# Antibody substitutions at the surface of ribosomal protein bS16

## The starting design

The target is the small ribosomal subunit protein bS16 from Acidobacteriota, and the binder is an antibody Fv.

Target: MLSIRLARNGAKKRPFYHIVVSENDRIPTGRAIEILGFVNPIATNGETVRIDGEKAKAWIAKGAQPSKTVLELFKKNAIL

Starting design: VH: EVQLVESGGGLIQPGGSLRLSCVVSGFTISDYFMSWIRQAPGKGLEWVSVIEFSGSTQYADSVKGRFTISRDSSQNTLYLQMNSLRAEDTAVYYCAREGFGDWAWGQGTLVTVSS VL: DIQMTQSPSPLSASVGDRVTITCQASQDIDKYLNWYQQKPGKAPKLLIHDASSLQAGVPSRFSGSGSGTDFTFTISSLQPEDIATYYCQQGDDYPLTFGGGTKVEIK

Modelled complex:
């Protein structure tokens, strides 16, 4: 199963997330097929979110399933 | 495939300086938090430093003011400048790409600080 | 800084035994704990992240549990190739910190 999810980088209290396409959310999260963008919740000057909307839509069309969090993120940013 | 290759270790006297390098391949270094972790001979693992996406840096208290982490995105290389070296800095130094379930490690480079 | 206390160290067991290693954090780290295996002369290998999530390719005899301050790592049936030192590591806050390690030996 293809999924689109947030992959955390950094410590919990210093978070940064890649938006990744991966093959299975039950298989360890170490291998992303592609990075679609990022979420930087602690950004002070600059982008808090960047999404490659064309790639995101293409992967969804191929059957990739966004996580609940990613789905809400995509809706908020006019991807879906 | 992901690879991290450290270099620059060696024998140095106390008070000396060394610069470690870590050349990475299979990913773009600026897309990840990058860390140095060290292990003294026969001892456990100690986190040394991180450089975050923004370029912000953090250091273990034991190395603050003496060590500087940096990166060069054009060369896909992580650096650790180590100044005012002490005997207790003797360790294998590992370059690591931080990740939630996606940590990747190099094989390490040995730094020996001895008179 | 978050102190990680790991026990036992060292540990001897027979092939086929259930091996249990514990790790205690000095403050609540939720589930943000990793387990590593390290063989002599090698870099640490991540086995388990987020307290209980197994890495791809890691045998199912390895498992982890716990949250908050108390965490457990288990090898359900020890194999000869499992001789290594095991480390816990918290991922809640910087500085990242490791347990002292548990050297697992056969017999």
């Amino acid at each position: 199963m293809l999924s689109i999810r947030l992959a955390r980088n950094g410590a919990k209290k210093r978070p940064f997330y890649h938006i990744v396409v991966s093959e299975n959310d039950r298989i360890p999260t170490g291998r992303a097929i592609e990075i679609l963008g990022f979420v930087n919740p602690i950004a002070t000057n600059g982008e808090t979110v960047r999404i490659d909307g064309e790639k995101a839509k293409a992967w969804i069309a191929k059957g990739a399933q966004p996580s609940k969090t990613v789905l809400e993120l995509f809706k908020k940013n006019a991807i879906l | 495939e992901v690879q991290l290759v450290e270099s620059g270790g060696g024998l140095i006297q106390p008070g000396g300086s060394l610069r470690l390098s870590c050349v990475v391949s299979g990913f773009t270094i600026s897309d990840y938090f990058m860390s140095w972790i060290r292990q003294a001979p026969g001892k456990g693992l100690e986190w040394v430093s991180v450089i975050e996406f923004s370029g912000s840096t953090q250091y273990a208290d034991s190395v603050k003011g003496r060590f500087t982490i940096s990166r060069d995105s054009s060369q896909n290389t992580l650096y650790l400048q180590m100044n005012s070296l002490r005997a207790e800095d003797t360790a294998v130094y590992y370059c690591a790409r931080e990740g939630f379930g996606d940590w990747a490690w190099g094989q390490g480079t040995l730094v020996t600080v001895s008179s | 800084d978050i102190q990680m206390t790991q026990s036992p160290s060292p540990l001897s067991a027979s092939v086929g035994d259930r091996v249990t290693i514990t790790c205690q954090a000095s403050q609540d780290i939720d589930k943000y704990l990793n387990w590593y295996q390290q063989k002599p002369g090698k870099a640490p290998k991540l086995l388990i992240h987020d307290a209980s999530s197994l890495q791809a390719g890691v045998p199912s005899r390895f498992s982890g549990s716990g949250s908050g301050t108390d965490f457990t790592f288990t090898i359900s049936s020890l194999q000869p190739e499992d001789i290594a030192t095991y480390y816990c590591q918290q991922g809640d806050d910087y500085p990242l910190t490791f347990g002292g390690g548990t050297k697992v030996e056969i017999k």

Binder residues carry HC (heavy chain) or LC (light chain); all others belong to the target. Numbering runs sequentially along each chain rather than by an antibody scheme. Every structure and outcome here comes from computation, and none from an assay.

The antibody sits over a basic loop running from target R8 to F16. In CDR-L3, LC G91 and LC D92 hydrogen-bond to the loop's backbone, and LC D92 forms a salt bridge with K13. HC E52 pairs with R14, HC F33 and HC F53 lie against F16, and HC D31 and HC Y32 meet the strand residue H18. From CDR-H3, HC F100 reaches R8.

Each mutant is compared with the parent sequence, meaning the best design so far.

## Mutant 1: HC F to H at position 33, S to D at position 54

HC F33, in CDR-H1, touches target N9, G10 and F16, and its backbone hydrogen-bonds to N9. HC S54, in CDR-H2, has no consistent partner. The pair of substitutions underperforms in silico. The mutant has no reliable placement on the target, so neither change can be singled out.

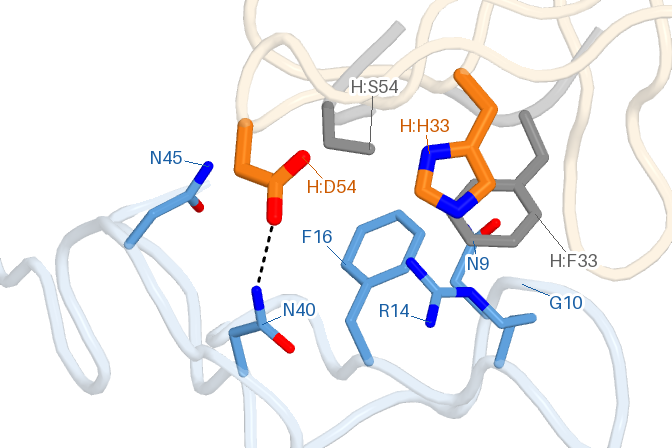
HC F to H at position 33 and S to D at position 54 near target N9, F16 and N40, with old side chains gray, new ones orange and target residues blue. Throughout, dashed lines are the polar contacts of just the one model drawn; the discussion ignores those that don't recur across predictions.

## Mutant 2: HC F to L at position 33; LC D to N at position 93

Leucine replaces the HC ring beside target F16, while asparagine neutralizes LC D93, which rests against K13. Computed binding goes down, and the binding mode becomes uncertain. Losing either the flat ring or a negative charge near lysine could be responsible.

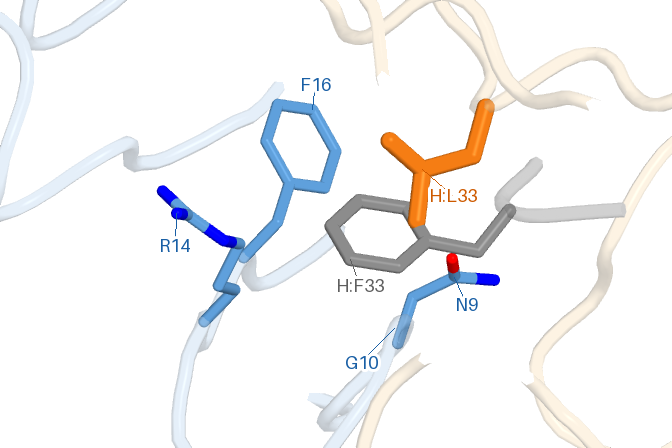
HC F to L at position 33, with target N9, G10, R14 and F16.

## Mutant 3: LC G to S at position 91, D to G at position 93

LC G91 makes a main-chain hydrogen bond with target K12, and LC D93 contacts K13. These substitutions are expected to hurt. No dependable complex emerges; moving a glycine within CDR-L3 may disturb the backbone shape that matches the target loop.

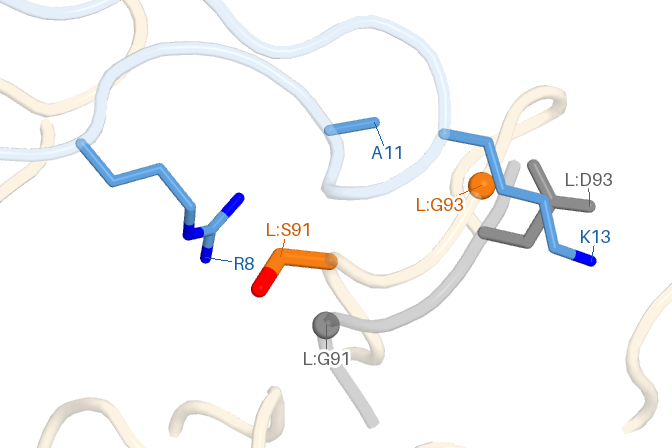
LC G to S at position 91 and D to G at position 93, with target R8, A11 and K13.

## Mutant 4: HC F to V at position 53, Q to Y at position 58, F to V at position 100; LC L to M at position 54

HC F53 lies on target F16, and HC Q58 grazes R14. HC F100 contacts R8 and shares a backbone hydrogen bond with it, while LC L54 only brushes P28. The mutant outperforms the parent sequence in silico and replaces it.

HC V53 now touches both F16 and F38, and HC Y58 lies along R14 and hydrogen-bonds to it. HC V100 stays against R8 without the backbone bond, and LC M54 has no regular partner. R8 also gains contact with LC Y32 and a salt bridge with LC D50. Better enclosure of both arginines plausibly helps, though no substitution is tested alone.

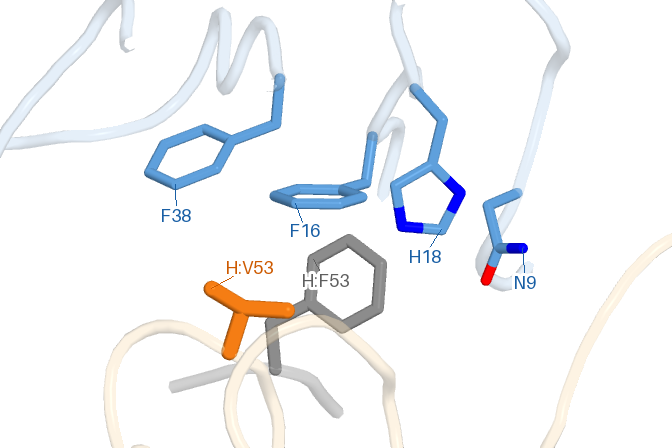
HC F to V at position 53, with target N9, F16, H18 and F38.

## Mutant 5: HC V to Y at position 100; LC Y to L at position 32, G to E at position 91, Y to F at position 94

HC V100 and LC Y32 both meet target R8. LC Y32 also touches K12, whose backbone bonds to LC G91, and LC Y94 covers A11 and R14. Computed binding falls sharply. The model cannot settle on a pose, perhaps because larger side chains at HC 100 and LC 91 crowd the loop.

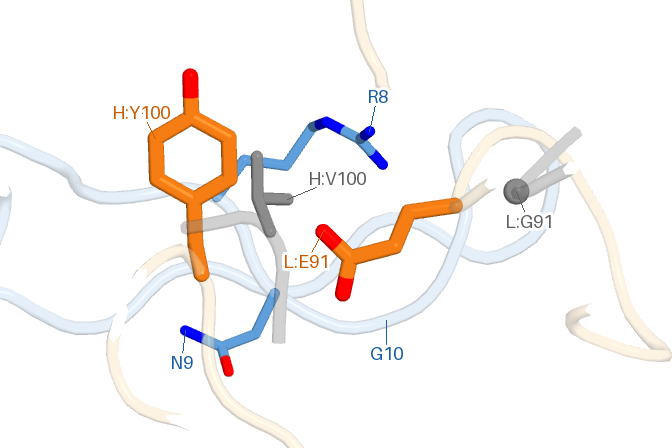
HC V to Y at position 100 and LC G to E at position 91, with target R8, N9 and G10.

## Mutant 6: HC Y to I at position 32

In the parent sequence, HC Y32 rests on target H18 and I35. Isoleucine here is expected to reduce affinity. It loses I35 and only skims H18. Nearby, HC F33 and the HC G99 backbone pick up N9, and HC V100 trades R8 for H18. The shorter, branched side chain apparently cannot span the patch that the ring covers.

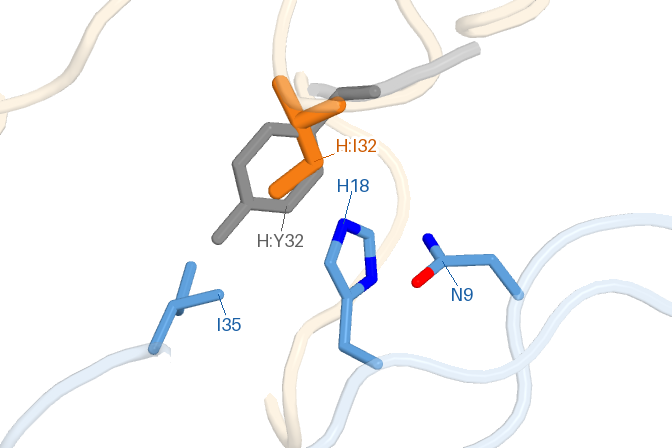
HC Y to I at position 32, with target N9, H18 and I35.

## Mutant 7: HC D to Q at position 31, Y to T at position 32

The HC D31 backbone hydrogen-bonds to target H18, next to where HC Y32 meets H18 and I35. This mutant underperforms by a wide margin in silico and has no trustworthy pose. Loss of the ring probably contributes, and removing the charge may add to it.

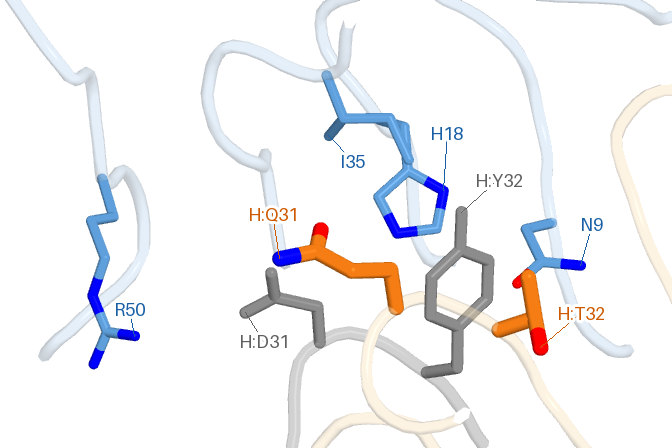
HC D to Q at position 31 and Y to T at position 32, with target N9, H18, I35 and R50.

## Mutant 8: HC Y to N at position 32

A small amide takes the place of the ring on target H18 and I35. The substitution is expected to hurt. The interface is left unresolved, but asparagine would offer little nonpolar surface to I35.

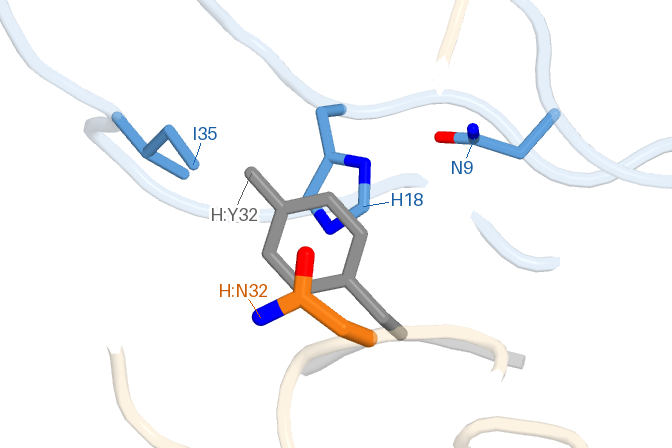
HC Y to N at position 32, with target N9, H18 and I35.

## Mutant 9: HC Y to D at position 32

The same tyrosine, against target H18 and I35, becomes an acid. Computed binding drops steeply, with no well-defined complex. Aspartate probably adds the cost of burying a charge beside I35 to the loss of the ring.

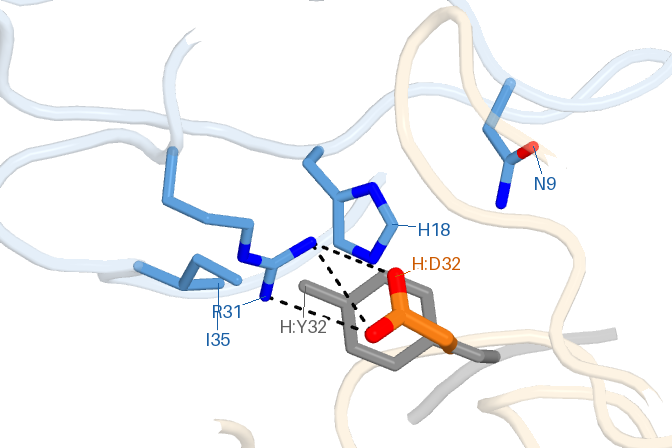
HC Y to D at position 32, with target N9, H18, R31 and I35.

## Mutant 10: HC Y to S at position 32, Y to H at position 58; LC D to F at position 92, D to G at position 93

HC Y32 covers target H18 and I35, and HC Y58 holds R14. LC D92 bonds to the backbone of K12 and K13 and pairs with the K13 charge, alongside LC D93. The combination is expected to reduce affinity greatly. Its placement is uncertain, and with several separate contacts altered at once, the loss cannot be apportioned.

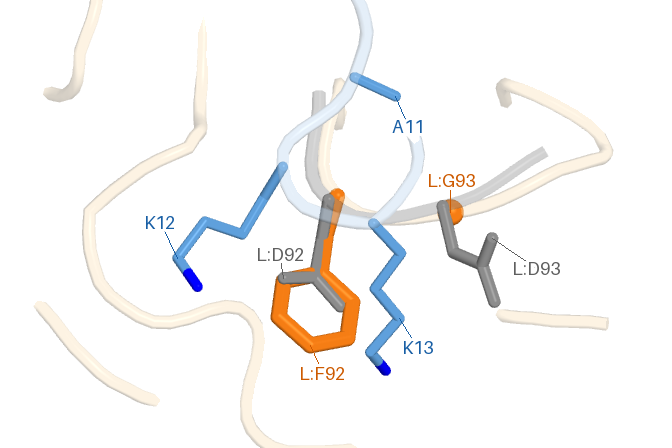
LC D to F at position 92 and D to G at position 93, laid onto the parent sequence's pose, with target A11, K12 and K13.

## Mutant 11: LC D to Y at position 93

LC D93 sits against target K13, without a salt bridge. Tyrosine alone sends computed binding far down, and no convincing pose remains. The aspartate may supply useful negative charge near the lysine, or the ring may simply be too bulky.

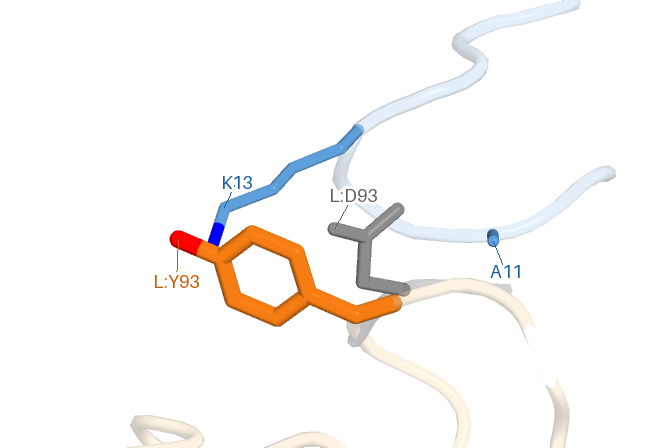
LC D to Y at position 93, laid onto the parent sequence's pose, with target A11 and K13.

## Mutant 12: HC F to I at position 33; LC D to G at position 93

HC F33 currently touches target G10 and F16, and LC D93 touches K13. In silico, the mutant underperforms badly. There are no reliable contacts to inspect, though isoleucine may fit poorly in a ring's space, and the acid beside K13 is gone again.

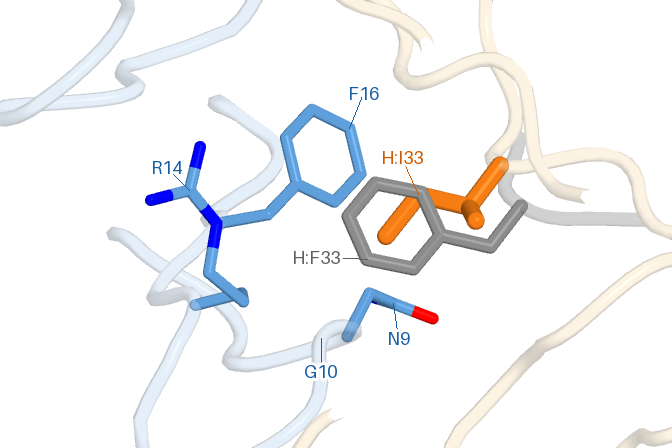
HC F to I at position 33, with target N9, G10, R14 and F16.

## Mutant 13: HC F to H at position 33

Histidine replaces the phenyl ring against target G10 and F16, this time by itself. It is expected to enhance affinity substantially, and the mutant becomes the parent sequence.

HC H33 keeps F16 but leaves G10. HC D102 gains a hydrogen bond to N9 and LC D92 adds contact with K13, while LC Y94 loses A11. A smaller, more polar ring may suit the loop's edge while still meeting F16. Mutant 1 includes this substitution too, but with a second change and a different background, so context seems to matter.

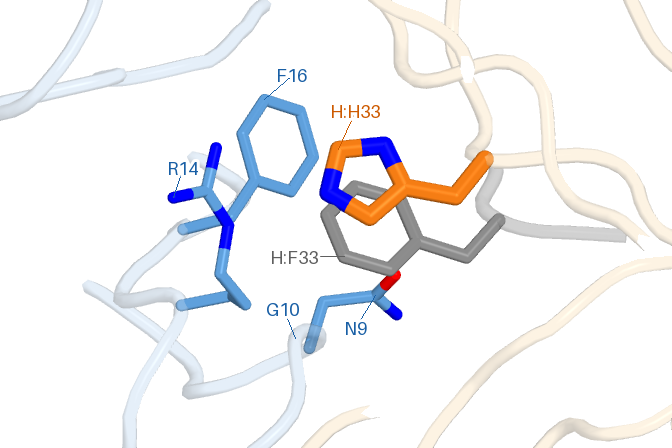
HC F to H at position 33, with target N9, G10, R14 and F16.

## Mutant 14: HC E to Q at position 52; LC D to E at position 50, D to K at position 93, Y to L at position 94

HC E52 and LC D50 form salt bridges with target R14 and R8, respectively. LC D93 touches K13, and LC Y94 touches R14. These changes are expected to hurt severely. The model finds no secure pose; neutralizing one acid and turning another into lysine probably spoils the charge match with the basic loop.

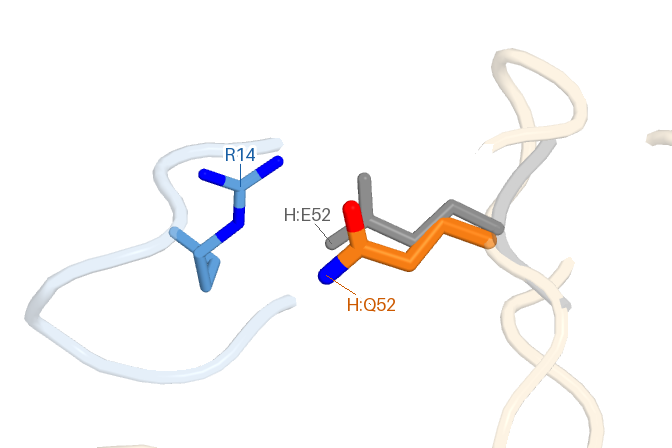
HC E to Q at position 52, laid onto the parent sequence's pose, with target R14.

## Mutant 15: HC S to D at position 54; LC K to N at position 31

HC S54 makes only glancing contact with target N40, and LC K31, in CDR-L1, has no stable partner. Computed binding goes up, and both substitutions pass into the parent sequence.

HC D54 engages a second target loop, touching A43 and N45 and hydrogen-bonding to the backbone of T44 and N45. A carboxylate is well suited to backbone NH groups. LC N31 has no steady contact either, but its neighbor LC D30 gains a salt bridge with K12, which LC D92 now also lies against. Removing a positive charge may ease that approach, so either substitution could contribute.

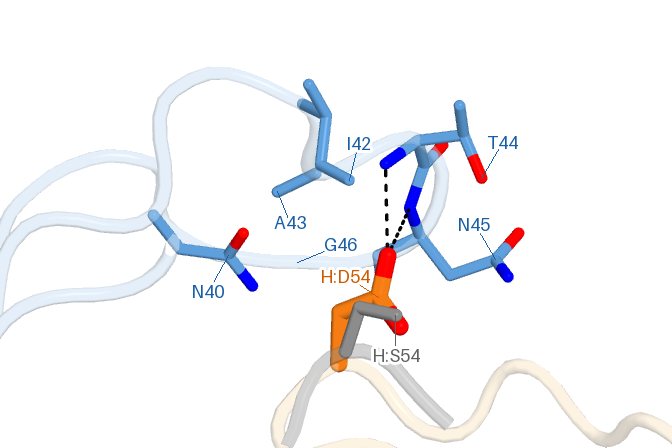
HC S to D at position 54, with target N40 and the loop from I42 to G46.

## Mutant 16: HC E to D at position 52, D to S at position 54; LC Y to L at position 32, L to M at position 96

HC E52 pairs with target R14, and HC D54 grips the loop around T44. LC Y32 touches R8 and K12, while LC L96 grazes A11. The mutant strongly underperforms in silico.

HC D52 leaves R14 to hydrogen-bond with N40, and HC S54 bonds to N40 and the E47 backbone. LC L32 keeps only K12, and LC M96 rests on A11. HC S30 gains R50 and HC V53 gains N40, but HC V100 loses R8, and the bonds from HC S56 to N45 and HC D102 to N9 disappear. The new contacts apparently cannot offset the looser hold on both arginines.

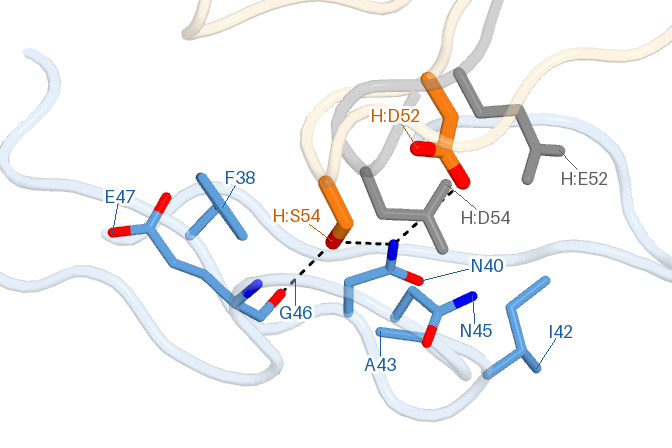
HC D to S at position 54 and E to D at position 52, with target residues including F38, N40, N45 and E47.

## Mutant 17: HC D to E at position 54, E to D at position 98, G to F at position 99; LC Y to V at position 32

HC D54 bonds to the backbone of target T44 and N45. HC E98 and HC G99 lightly touch N9, and LC Y32 spans R8 and K12. A large loss of affinity is expected.

The pose shifts. HC E54 bonds along T44 to G46, HC D98 reaches the G10 backbone, and HC F99 contacts H18, V20, A32 and I35. However, LC V32 misses R8, and the bonds from HC S56 to N45 and HC D102 to N9 are lost. The contacts do not readily explain so large a drop, although the new ring may displace the antibody.

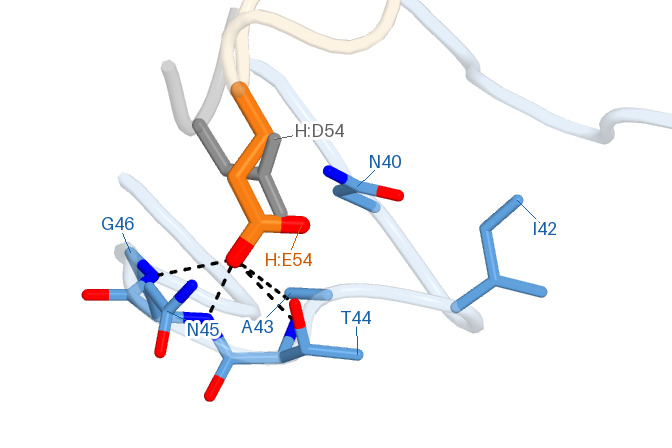
HC D to E at position 54, with target N40 and the loop from I42 to G46.

## Mutant 18: HC G to R at position 101; LC Y to K at position 32, G to W at position 91, D to G at position 93

HC G101 brushes target T29. LC Y32 meets R8 and K12, LC G91 bonds to the K12 backbone, and LC D93 contacts K13. Computed binding goes down markedly, leaving no credible pose. Added positive charge facing a basic surface and tryptophan in a glycine's space are both plausible causes.

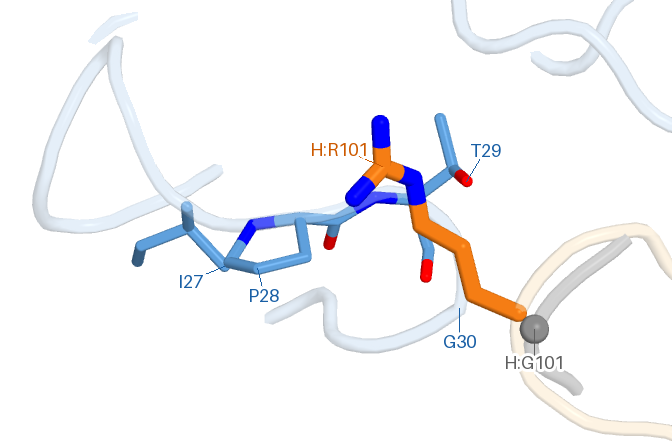
HC G to R at position 101, laid onto the parent sequence's pose, with target I27, P28, T29 and G30.

## The final design

The best design is mutant 15, which also carries the substitutions of mutants 4 and 13. It far outperforms the starting design in silico, and its interface is predicted with confidence.

Final design: VH: EVQLVESGGGLIQPGGSLRLSCVVSGFTISDYHMSWIRQAPGKGLEWVSVIEVDGSTYYADSVKGRFTISRDSSQNTLYLQMNSLRAEDTAVYYCAREGVGDWAWGQGTLVTVSS VL: DIQMTQSPSPLSASVGDRVTITCQASQDIDNYLNWYQQKPGKAPKLLIHDASSMQAGVPSRFSGSGSGTDFTFTISSLQPEDIATYYCQQGDDYPLTFGGGTKVEIK

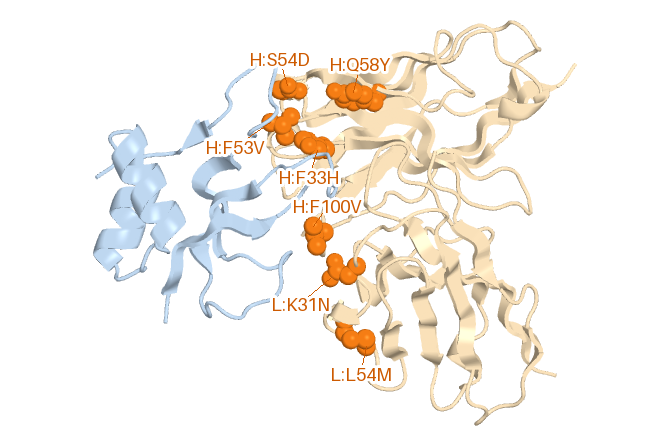
The final complex, with the target pale blue, the binder pale orange and side chains that differ from the start as orange spheres.

## What this target wants from a binder

The predictions favor acids and tyrosines around the basic loop. Target R8 takes LC D50 and LC Y32, with HC V100 alongside. K12 takes LC D30, K13 takes LC D92 and LC D93, and R14 takes HC E52, HC Y58 and LC Y94. LC G91 and LC D92 pair with the loop's backbone, and HC D102 bonds to N9.

On the neighboring surface, the models favor tyrosine at HC 32 over H18 and I35, and histidine at HC 33 against F16. These positions and LC 93 have the clearest support, from single substitutions. The best design also places a compact HC V53 on F16 and F38, HC D31 at R50, and HC D54 and HC S56 on the loop around T44 and N45.

The predictions disfavor smaller side chains at HC 32 and replacing the aspartate at LC 93. With less certainty, because the changes come in groups, they argue against losing LC Y32 or HC E52, enlarging LC G91, and adding positive charge near the basic loop. Extra contacts elsewhere are not expected to make up for loosening the hold on that loop.